# Mutating an antibody Fv against a PH domain-containing protein

The target is a PH domain-containing protein from Cyanobacteriota.

Target sequence: MVFKVTSPKFEQEFERWTDALEQAKELVPDCKGIFQEVRILEDGELVWVKDRFHRYPQFMGPGTYNRLARLFLQEDMEAEQVKQDDAS

Starting heavy (HC) and light (LC) variable domains, each numbered sequentially: VH: EVQLVQSGAEVKKPGSSVKVSCKASGGTFSDSLFSWVRQAPGQGLEWMGVISPALGITNYAQKFQGRVTITADESTSTAYMELSSLRSEDTAVYYCARILLGKDFRTYWGQGTLVTVSS VL: NFMLTQPHSVSESPGKTVTISCTRSSGSIDDLYVQWYQQRPGSAPTTVIYEDDKRPSGVPDRFSGSIDSSSNSASLTISGLKTEDEADYYCQSYDGSTRYIVFGGGTKLTVL

The two are predicted to dock like this:
């Protein structure tokens, strides 16, 4: 599987969904033009779209829903890591 | 090179409709937004609405909701604005503006179309 | 929606520098790109600044754009004023949540 992340000023392919999603989320704040957005294509098919202002992605395929659920768990794990680092 | 050429001036009677065209050249048509802006004599720029041809989405200023229709035809690289129920207050120069969505988020302007609504 | 407020008019002598302000009434000026348009009498607008501070090819480098987050405003600065700079100037930005395009009221620049 090939995940292609595109934005107005960026285009790169990734082998892993989680790497593609991480890159895509970092690009969203830079979409400062109206209707500008970040897209992820899975083997040429659009599976994820996000602009800077909507709370959730504007387009998701069935596989994207499952990946978003895994990302939610990943965010919980990262939040626990930050709490542990602060306590030490 | 991006260019926008609008249809010619029109004289209309109150209550009728006008449809202004905006032919785009240069770049990829669907990588742009097309916005319509009017300017009454001696007045500032007034936004009317925008279309994203790629998404098939339109958005209109509240003032024109119900009277304006903005469309795009990718096969002819032409955007259209139709304003219905014309009044004398609609006398203005109507501009199309092409907003590039790529790495240079830039606006190009058409030459303007004078629409005169005789009272 | 928010408003973009510009001074109604400004004037300055040839060779001097003028700054035209554009203040956003609510939300942050940093949210979306600001554009500046020049409109000479009887002509269509042309873009002199896009993406806050970028100049199109062919626009003299004496035109510059800037953003001031503390005053929630954008500015167009024209140095080395020439009589040909006498025009109306409009700032423009966007309301991202409603996808509205918002224009300032315009500023008439007179070069004395």
């Amino acid at each position: 599987m090939v995940f292609k992340v595109t934005s107005p000023k960026f285009e790169q392919e990734f082998e892993r969904w989680t790497d593609a999603l991480e890159q895509a989320k970092e690009l969203v704040p830079d979409c400062k033009g109206i209707f500008q957005e970040v897209r992820i294509l899975e083997d040429g098919e659009l599976v994820w779209v996000k602009d800077r202002f909507h709370r959730y992605p504007q387009f998701m395929g069935p596989g994207t829903y499952n990946r978003l659920a895994r990302l939610f768990l990943q965010e919980d794990m990262e939040a626990e890591q930050v709490k542990q680092d602060d306590a030490s | 090179e991006v260019q926008l050429v609008q249809s010619g001036a029109e004289v209309k009677k109150p209550g009728s409709s006008v449809k202004v065209s905006c032919k785009a050249s240069g770049g990829t048509f669907s990588d742009s937004l097309f916005s319509w802006v009017r300017q009454a004599p001696g007045q500032g720029l007034e936004w009317m609405g925008v279309i994203s041809p790629a998404l098939g989405i339109t958005n209109y200023a509240q003032k024109f909701q119900g009277r304006v229709t903005i469309t795009a035809d990718e096969s002819t690289s032409t955007a259209y604005m139709e304003l219905s129920s014309l009044r004398s207050e609609d006398t203005a120069v109507y501009y199309c503006a092409r907003i590039l969505l790529g790495k240079d988020f830039r606006t190009y302007w058409g030459q303007g179309t004078l629409v005169t609504v005789s009272s | 929606n928010f408003m973009l407020t510009q001074p109604h008019s400004v004037s300055e002598s040839p060779g001097k520098t003028v700054t035209i302000s554009c203040t956003r009434s609510s939300g942050s000026i940093d949210d979306l790109y600001v554009q500046w348009y020049q409109q000479r009498p009887g002509s269509a607008p042309t873009t002199v600044i896009y993406e806050d501070d970028k100049r199109p090819s062919g626009v003299p480098d004496r035109f510059s754009g800037s953003i001031d987050s503390s005053s929630n405003s954008a500015s167009l600065t024209i140095s080395g004023l020439k009589t040909e700079d006498e025009a109306d100037y409009y700032c423009q930005s966007y309301d991202g949540s409603t996808r509205y395009i918002v224009f300032g009221g315009g500023t008439k620049l007179t070069v004395l």

All structures and outcomes here are computed predictions, and none has been checked by experiment.

## Variant 1: LC p.Arg99Ile

LC Arg99, in CDR-L3, rests against target Ile34 and Phe35 and forms a salt bridge with target Asp51. Replacing it with isoleucine is predicted to be very harmful, so the starting sequence remains the working design.

No reliable complex emerges to inspect. Presumably the short, uncharged isoleucine cannot replace arginine's combination of reach and polarity.

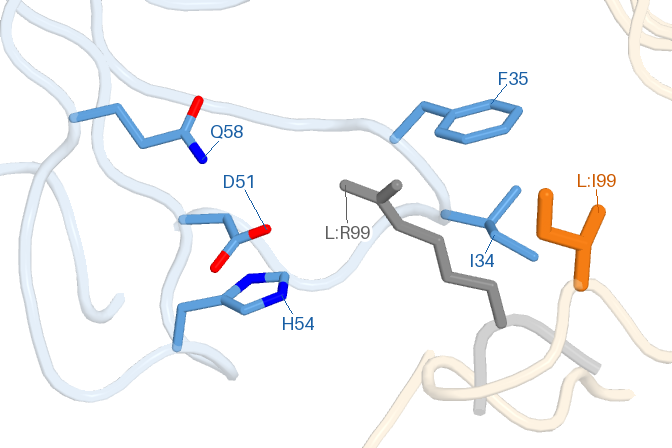
LC p.Arg99Ile beside target Ile34, Phe35 and Asp51, with the old side chain gray, the new one orange and target residues blue. These views use one predicted model apiece and draw its polar contacts as dashes; a bond that most other predictions lack is treated as absent in the text.

## Variant 2: LC p.Leu32Lys + LC p.Tyr100Val

LC Leu32, in CDR-L1, lies against target Lys32, Gly33 and Phe53, while LC Tyr100, in CDR-L3, grazes target Ile34. The pair badly underperforms in silico and is dropped.

The binder cannot be placed with confidence. A new positive charge beside target Lys32 could be repulsive, but either mutation may be responsible.

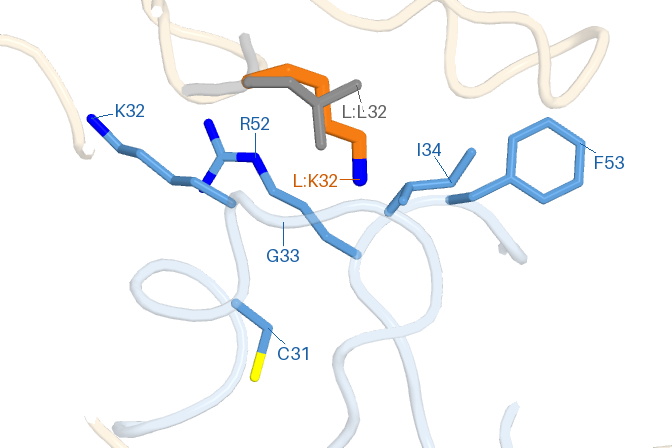
LC p.Leu32Lys with target Lys32, Gly33 and Phe53.

## Variant 3: HC p.Val50Tyr + HC p.Gly102Ile + LC p.Asp31Tyr

HC Val50 (CDR-H2) brushes target Phe35. The backbones of HC Gly102 (CDR-H3) and LC Asp31 (CDR-L1) hydrogen-bond to target Gln36 and Arg52, respectively. The combination is predicted to be harmless but no improvement, and is not kept.

In a shifted pose, HC Tyr50 meets target Ile34 and Phe35, and LC Tyr31 adds packing and a hydrogen bond with target Arg52. However, HC positions 101 and 102 lose their bonds to target Gln36, so gains and losses may cancel.

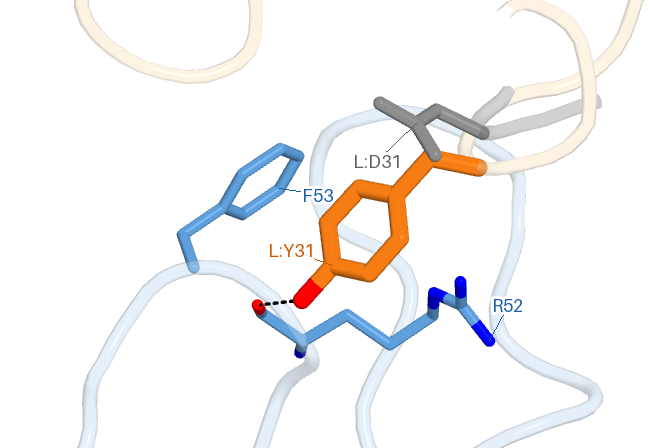
LC p.Asp31Tyr with target Arg52 and Phe53.

## Variant 4: HC p.Ile57Gln

HC Ile57, in CDR-H2, only skims target Phe35. Glutamine performs about equally in silico, leaving the working design unchanged.

The new side chain is just as peripheral, which may explain the tolerance. Elsewhere, some packing on target Ile34 and the salt bridge from LC Arg99 disappear without evident cost.

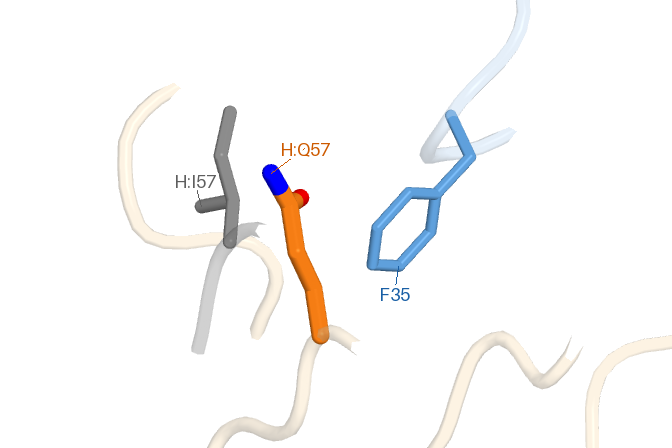
HC p.Ile57Gln beside target Phe35.

## Variant 5: HC p.Leu33Gly + HC p.Ile57Gln + HC p.Phe105Tyr

HC Leu33 (CDR-H1) presses on target Phe35, which HC Ile57 grazes. HC Phe105 (CDR-H3) covers target Gly33, Ile34 and Gln36. This variant outperforms the working design in silico and replaces it.

HC Tyr105 keeps the ring's contacts and adds a hydrogen bond to the backbone of target Ile34. HC Gly33 largely withdraws from target Phe35, HC Val50 now packs there, and LC Asp31 gains a salt bridge with target Arg52. HC Gln57 stays peripheral. The added hydroxyl and the freed space may both help, but their effects are not separated.

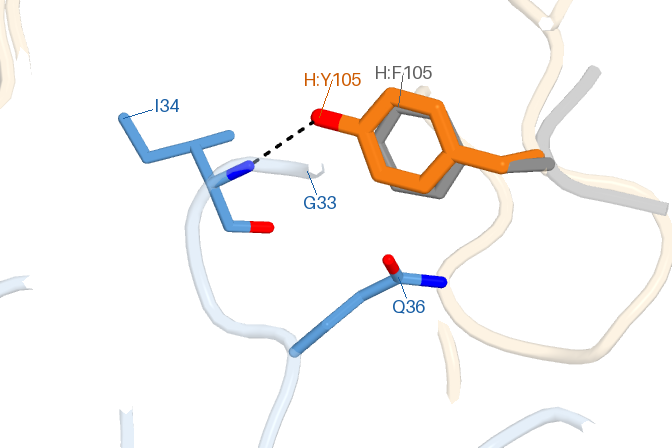
HC p.Phe105Tyr with target Gly33, Ile34 and Gln36.

## Variant 6: HC p.Ser52Tyr + HC p.Lys103Gly + LC p.Arg99Lys

HC Ser52 (CDR-H2) contacts target Phe35. HC Lys103 (CDR-H3) lies along target Lys9 and shares a backbone hydrogen bond with target Pro8. LC Arg99 now touches target Phe35, Phe53 and Asp51. Together the mutations are predicted to be harmful and are discarded.

The pose moves, and although HC Tyr52 still meets target Phe35, HC Gly103 makes no lasting contact. LC Lys99 reaches target Ile34 and Phe35 but misses Asp51, suggesting that charge alone does not reproduce arginine's geometry. The salt bridge between LC Glu51 and target Lys9 also breaks.

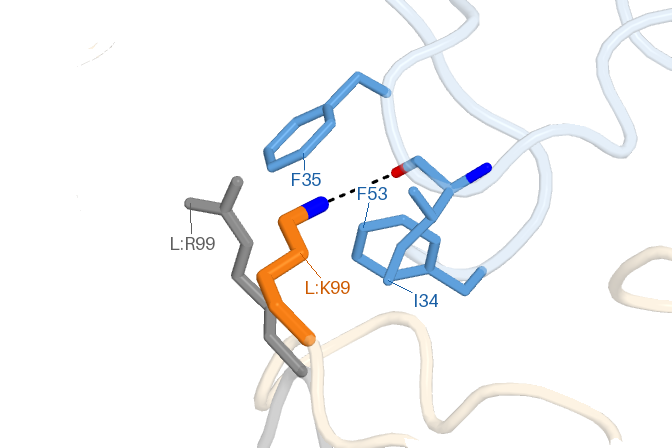
LC p.Arg99Lys with target Ile34, Phe35 and Phe53, the old binder overlaid on the new pose.

## Variant 7: HC p.Lys103Gly + LC p.Tyr33Asn + LC p.Arg99Phe

LC Tyr33 (CDR-L1) holds target Lys32 through packing and a backbone hydrogen bond. HC Lys103 contacts target Pro8 and Lys9, and LC Arg99 contacts target Phe35, Asp51 and Phe53. The variant underperforms in silico and is set aside.

LC Asn33 preserves both interactions, but HC Gly103 disengages. LC Phe99 sits against target Ile34 and Phe53 with no salt bridge, and HC Tyr105 loses its bond to target Ile34. These lost polar contacts plausibly add up.

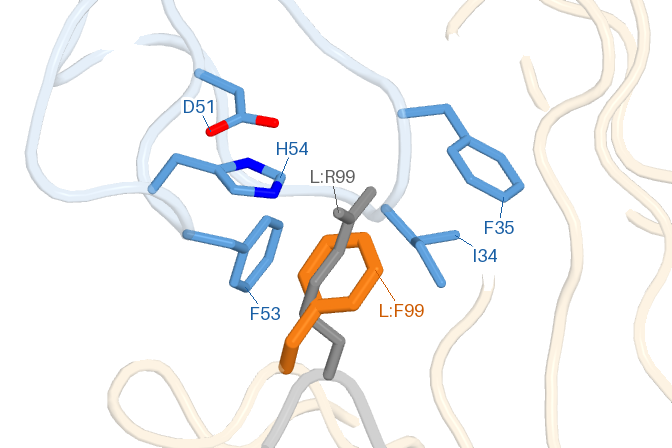
LC p.Arg99Phe with target Ile34, Asp51 and Phe53.

## Variant 8: HC p.Ser52Tyr + HC p.Gln57Leu + LC p.Tyr33Gln

HC Ser52 touches target Phe35, HC Gln57 skims target Phe35 and His54, and LC Tyr33 holds target Lys32. This set is predicted to be severely harmful and is not adopted.

Without a dependable pose, contacts cannot explain the result. Both variants containing HC Tyr52 fare poorly, hinting at crowding, though neither tests it alone.

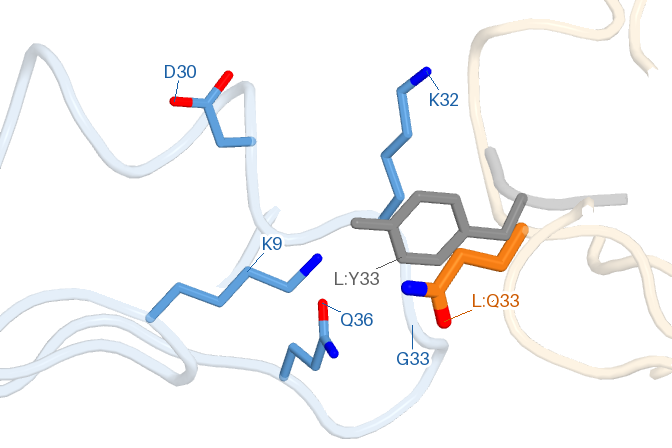
LC p.Tyr33Gln with target Lys9, Lys32 and Gly33.

## Variant 9: HC p.Leu101Pro + LC p.Leu32Phe

HC Leu101 (CDR-H3) leans on target Phe35 and bonds through its backbone to target Gln36. LC Leu32 contacts target Lys32 and Phe53. The pair is predicted to be helpful and enters the working design.

HC Pro101 retains both interactions, LC Phe32 extends its packing to target Arg52, and HC Ile99 joins in at target Phe35. Proline may stiffen the loop while the aromatic ring offers a broader surface, but neither can be credited alone. HC Lys103 loses its bond to target Pro8, which therefore seems dispensable.

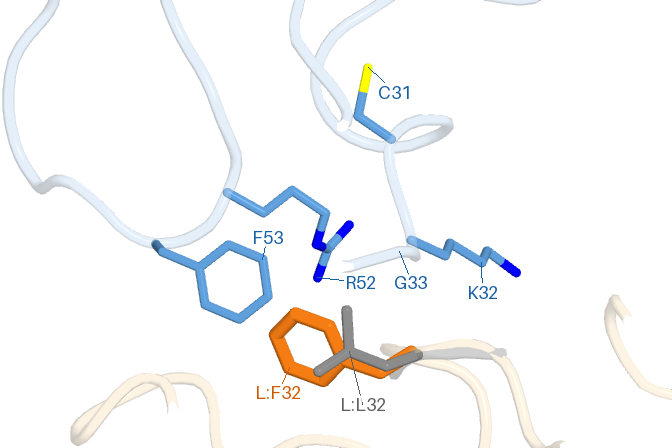
LC p.Leu32Phe with target Lys32, Arg52 and Phe53.

## Variant 10: HC p.Tyr105Leu

HC Tyr105 spans target Gly33, Ile34 and Gln36 and bonds to the Ile34 backbone. Leucine underperforms in silico, so tyrosine stays.

HC Leu105 reaches only target Gln36. This stretch of target loop appears to suit a flat ring with a polar tip, and leucine offers neither.

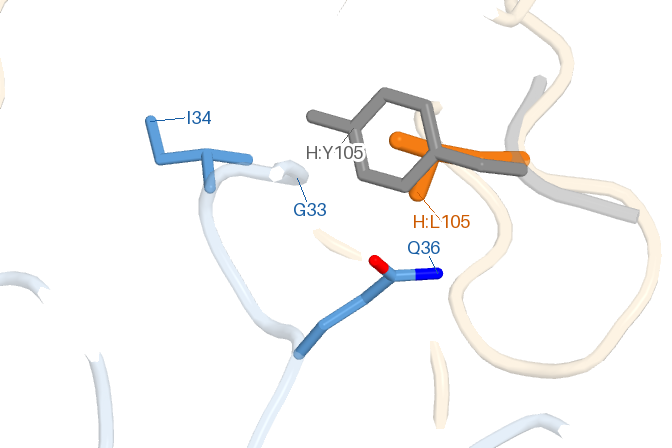
HC p.Tyr105Leu with target Gly33, Ile34 and Gln36.

## Variant 11: HC p.Gly33Leu + HC p.Pro101Leu + HC p.Tyr105Phe

These mutations restore starting residues. HC Gly33 hardly reaches target Phe35, HC Pro101 engages target Phe35 and Gln36, and HC Tyr105 contacts target Gly33, Ile34 and Gln36. The reversal is predicted to be harmful and is rejected.

HC Leu33 packs against target Ile34 and Phe35, but HC Val50 and Ile99 lose their hold on that phenylalanine. HC Leu101 makes only glancing contacts, and HC Phe105 lacks the hydrogen-bonding hydroxyl. Extra bulk at one position may thus cost contacts around it.

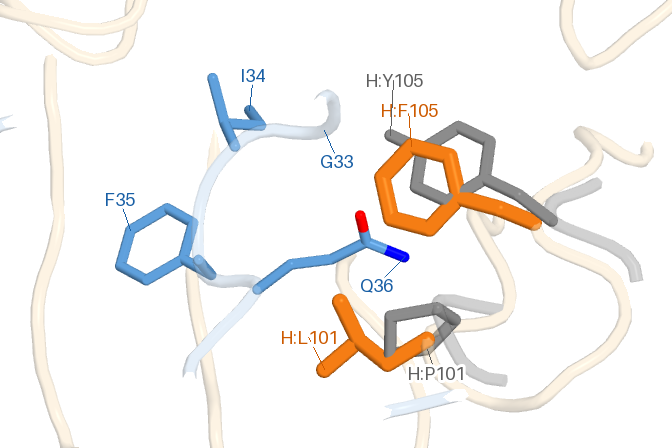
HC p.Tyr105Phe + HC p.Pro101Leu with target Gly33 through Gln36, the old binder overlaid on the new pose.

## Variant 12: LC p.Tyr94Val

LC Tyr94, in CDR-L3, sits against target Ile34 and Phe53. Valine outperforms it in silico and is carried forward.

The smaller side chain keeps both contacts. HC Pro53 and LC Arg99 gain packing on target Phe35, HC Lys103 trades packing on target Lys9 for a backbone hydrogen bond, and LC Phe32 releases target Arg52. Trimming the ring probably lets neighboring loops settle more snugly.

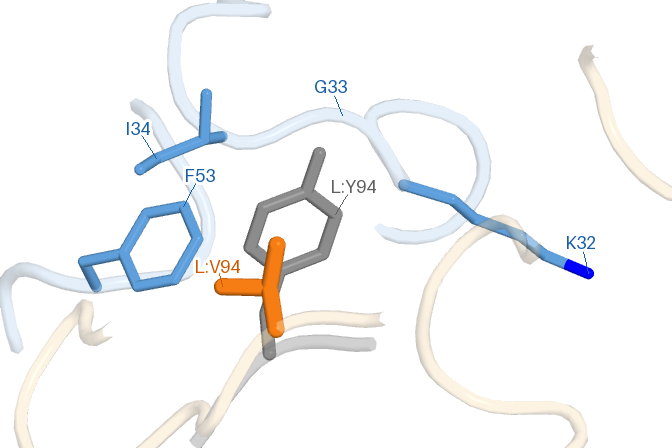
LC p.Tyr94Val with target Ile34 and Phe53.

## Variant 13: LC p.Arg99Tyr

LC Arg99 now lies across target Ile34, Phe35 and Phe53, bonds to the Ile34 backbone and pairs with Asp51. Tyrosine is predicted to be harmful, and arginine is retained.

LC Tyr99 keeps only target Phe53, and HC Tyr105 loses its bond to target Ile34. A rigid, neutral ring apparently cannot serve all the partners that a flexible, charged arginine can.

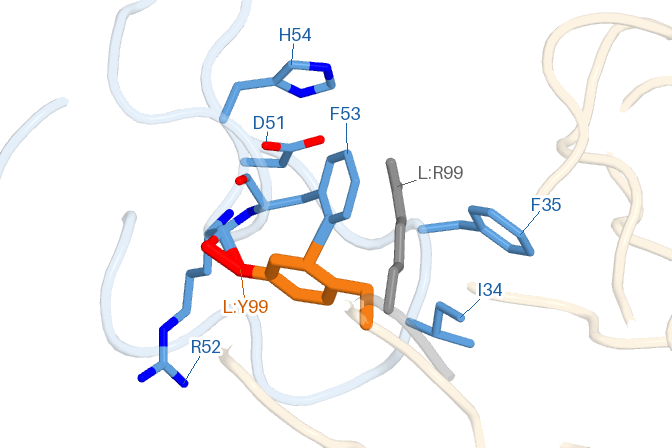
LC p.Arg99Tyr with target Ile34, Phe35, Asp51 and Phe53.

## Variant 14: LC p.Asp31Tyr

LC Asp31 holds target Arg52 by a backbone hydrogen bond and a salt bridge. With tyrosine, the design underperforms in silico by a wide margin, so aspartate remains.

The pose shifts, LC Tyr31 finds no stable partner, and HC Tyr105 leaves target Ile34. Variant 3 tolerates this mutation, but alongside other changes and before the salt bridge appears. Its cost therefore seems to depend on the surrounding interface.

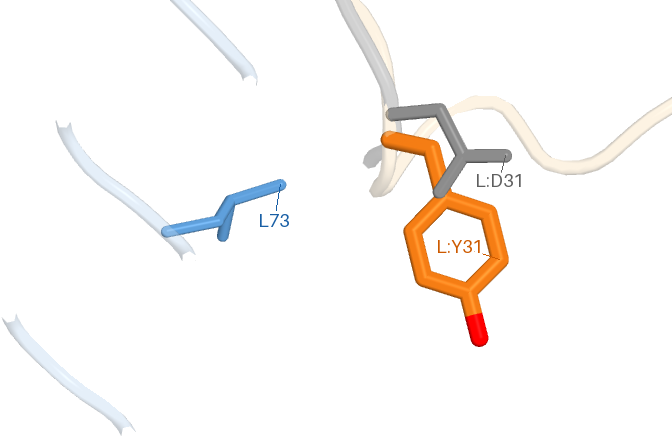
LC p.Asp31Tyr with target Leu73, the old binder overlaid on the new pose.

## Variant 15: HC p.Ser52Pro + LC p.Tyr33Phe

HC Ser52 contacts target Phe35, and LC Tyr33 contacts target Lys32. The changes are predicted to be harmless, but bring no gain and are not kept.

Both new residues preserve those contacts, although HC Lys103 loses its bond to target Lys9. Proline is compact, and LC position 33 bonds through its backbone, which likely makes the tyrosine hydroxyl unnecessary.

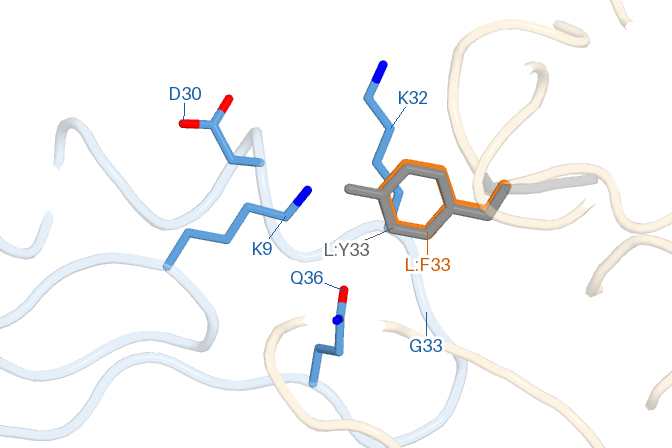
LC p.Tyr33Phe with target Lys32 and Gly33.

## Variant 16: HC p.Lys103Phe

The backbone of HC Lys103 hydrogen-bonds to target Lys9. Phenylalanine underperforms in silico, and lysine stays.

HC Phe103 packs against target Lys9 instead, and HC Tyr105 loses its bond to target Ile34. Since variant 15 tolerates losing the bond to target Lys9, the disturbance at HC Tyr105 is the likelier cause.

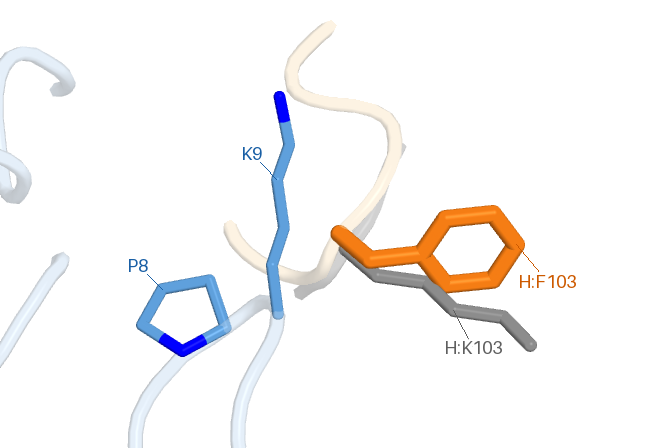
HC p.Lys103Phe with target Pro8 and Lys9.

## What this target wants from a binder

The best design is variant 12, which far outperforms the start in silico. It carries HC p.Leu33Gly + HC p.Ile57Gln + HC p.Leu101Pro + HC p.Phe105Tyr + LC p.Leu32Phe + LC p.Tyr94Val.

Final sequence: VH: EVQLVQSGAEVKKPGSSVKVSCKASGGTFSDSGFSWVRQAPGQGLEWMGVISPALGQTNYAQKFQGRVTITADESTSTAYMELSSLRSEDTAVYYCARILPGKDYRTYWGQGTLVTVSS VL: NFMLTQPHSVSESPGKTVTISCTRSSGSIDDFYVQWYQQRPGSAPTTVIYEDDKRPSGVPDRFSGSIDSSSNSASLTISGLKTEDEADYYCQSVDGSTRYIVFGGGTKLTVL

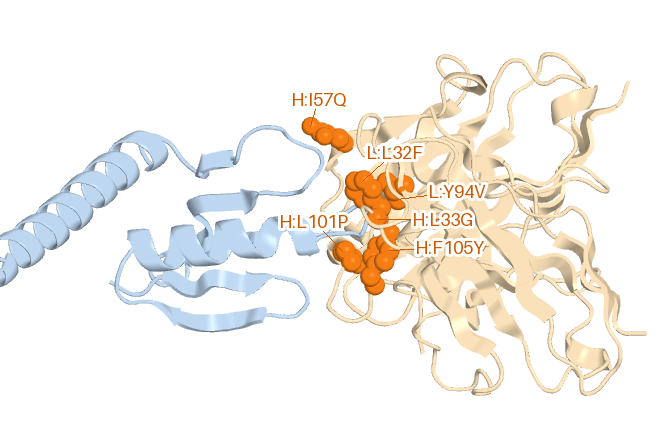
The final complex, with the target pale blue, the binder pale orange and side chains that differ from the start as orange spheres.

The predictions favor close packing around the target loop from Lys32 to Gln36, secured by polar contacts. They prefer tyrosine at HC 105, bonded to the backbone of target Ile34. They also favor arginine at LC 99, spanning target Ile34, Phe35, Phe53 and Asp51, and aspartate at LC 31, facing target Arg52.

Around these anchors, compact side chains do well: valine at LC 94 and, with support only from combined mutations, glycine at HC 33 and proline at HC 101. Phenylalanine at LC 32, against target Lys32 and Phe53, has similarly shared support.

The predictions argue against replacing the anchors or putting phenylalanine at HC 103. More tentatively, they disfavor glycine at HC 103, tyrosine at HC 52 and lysine at LC 32.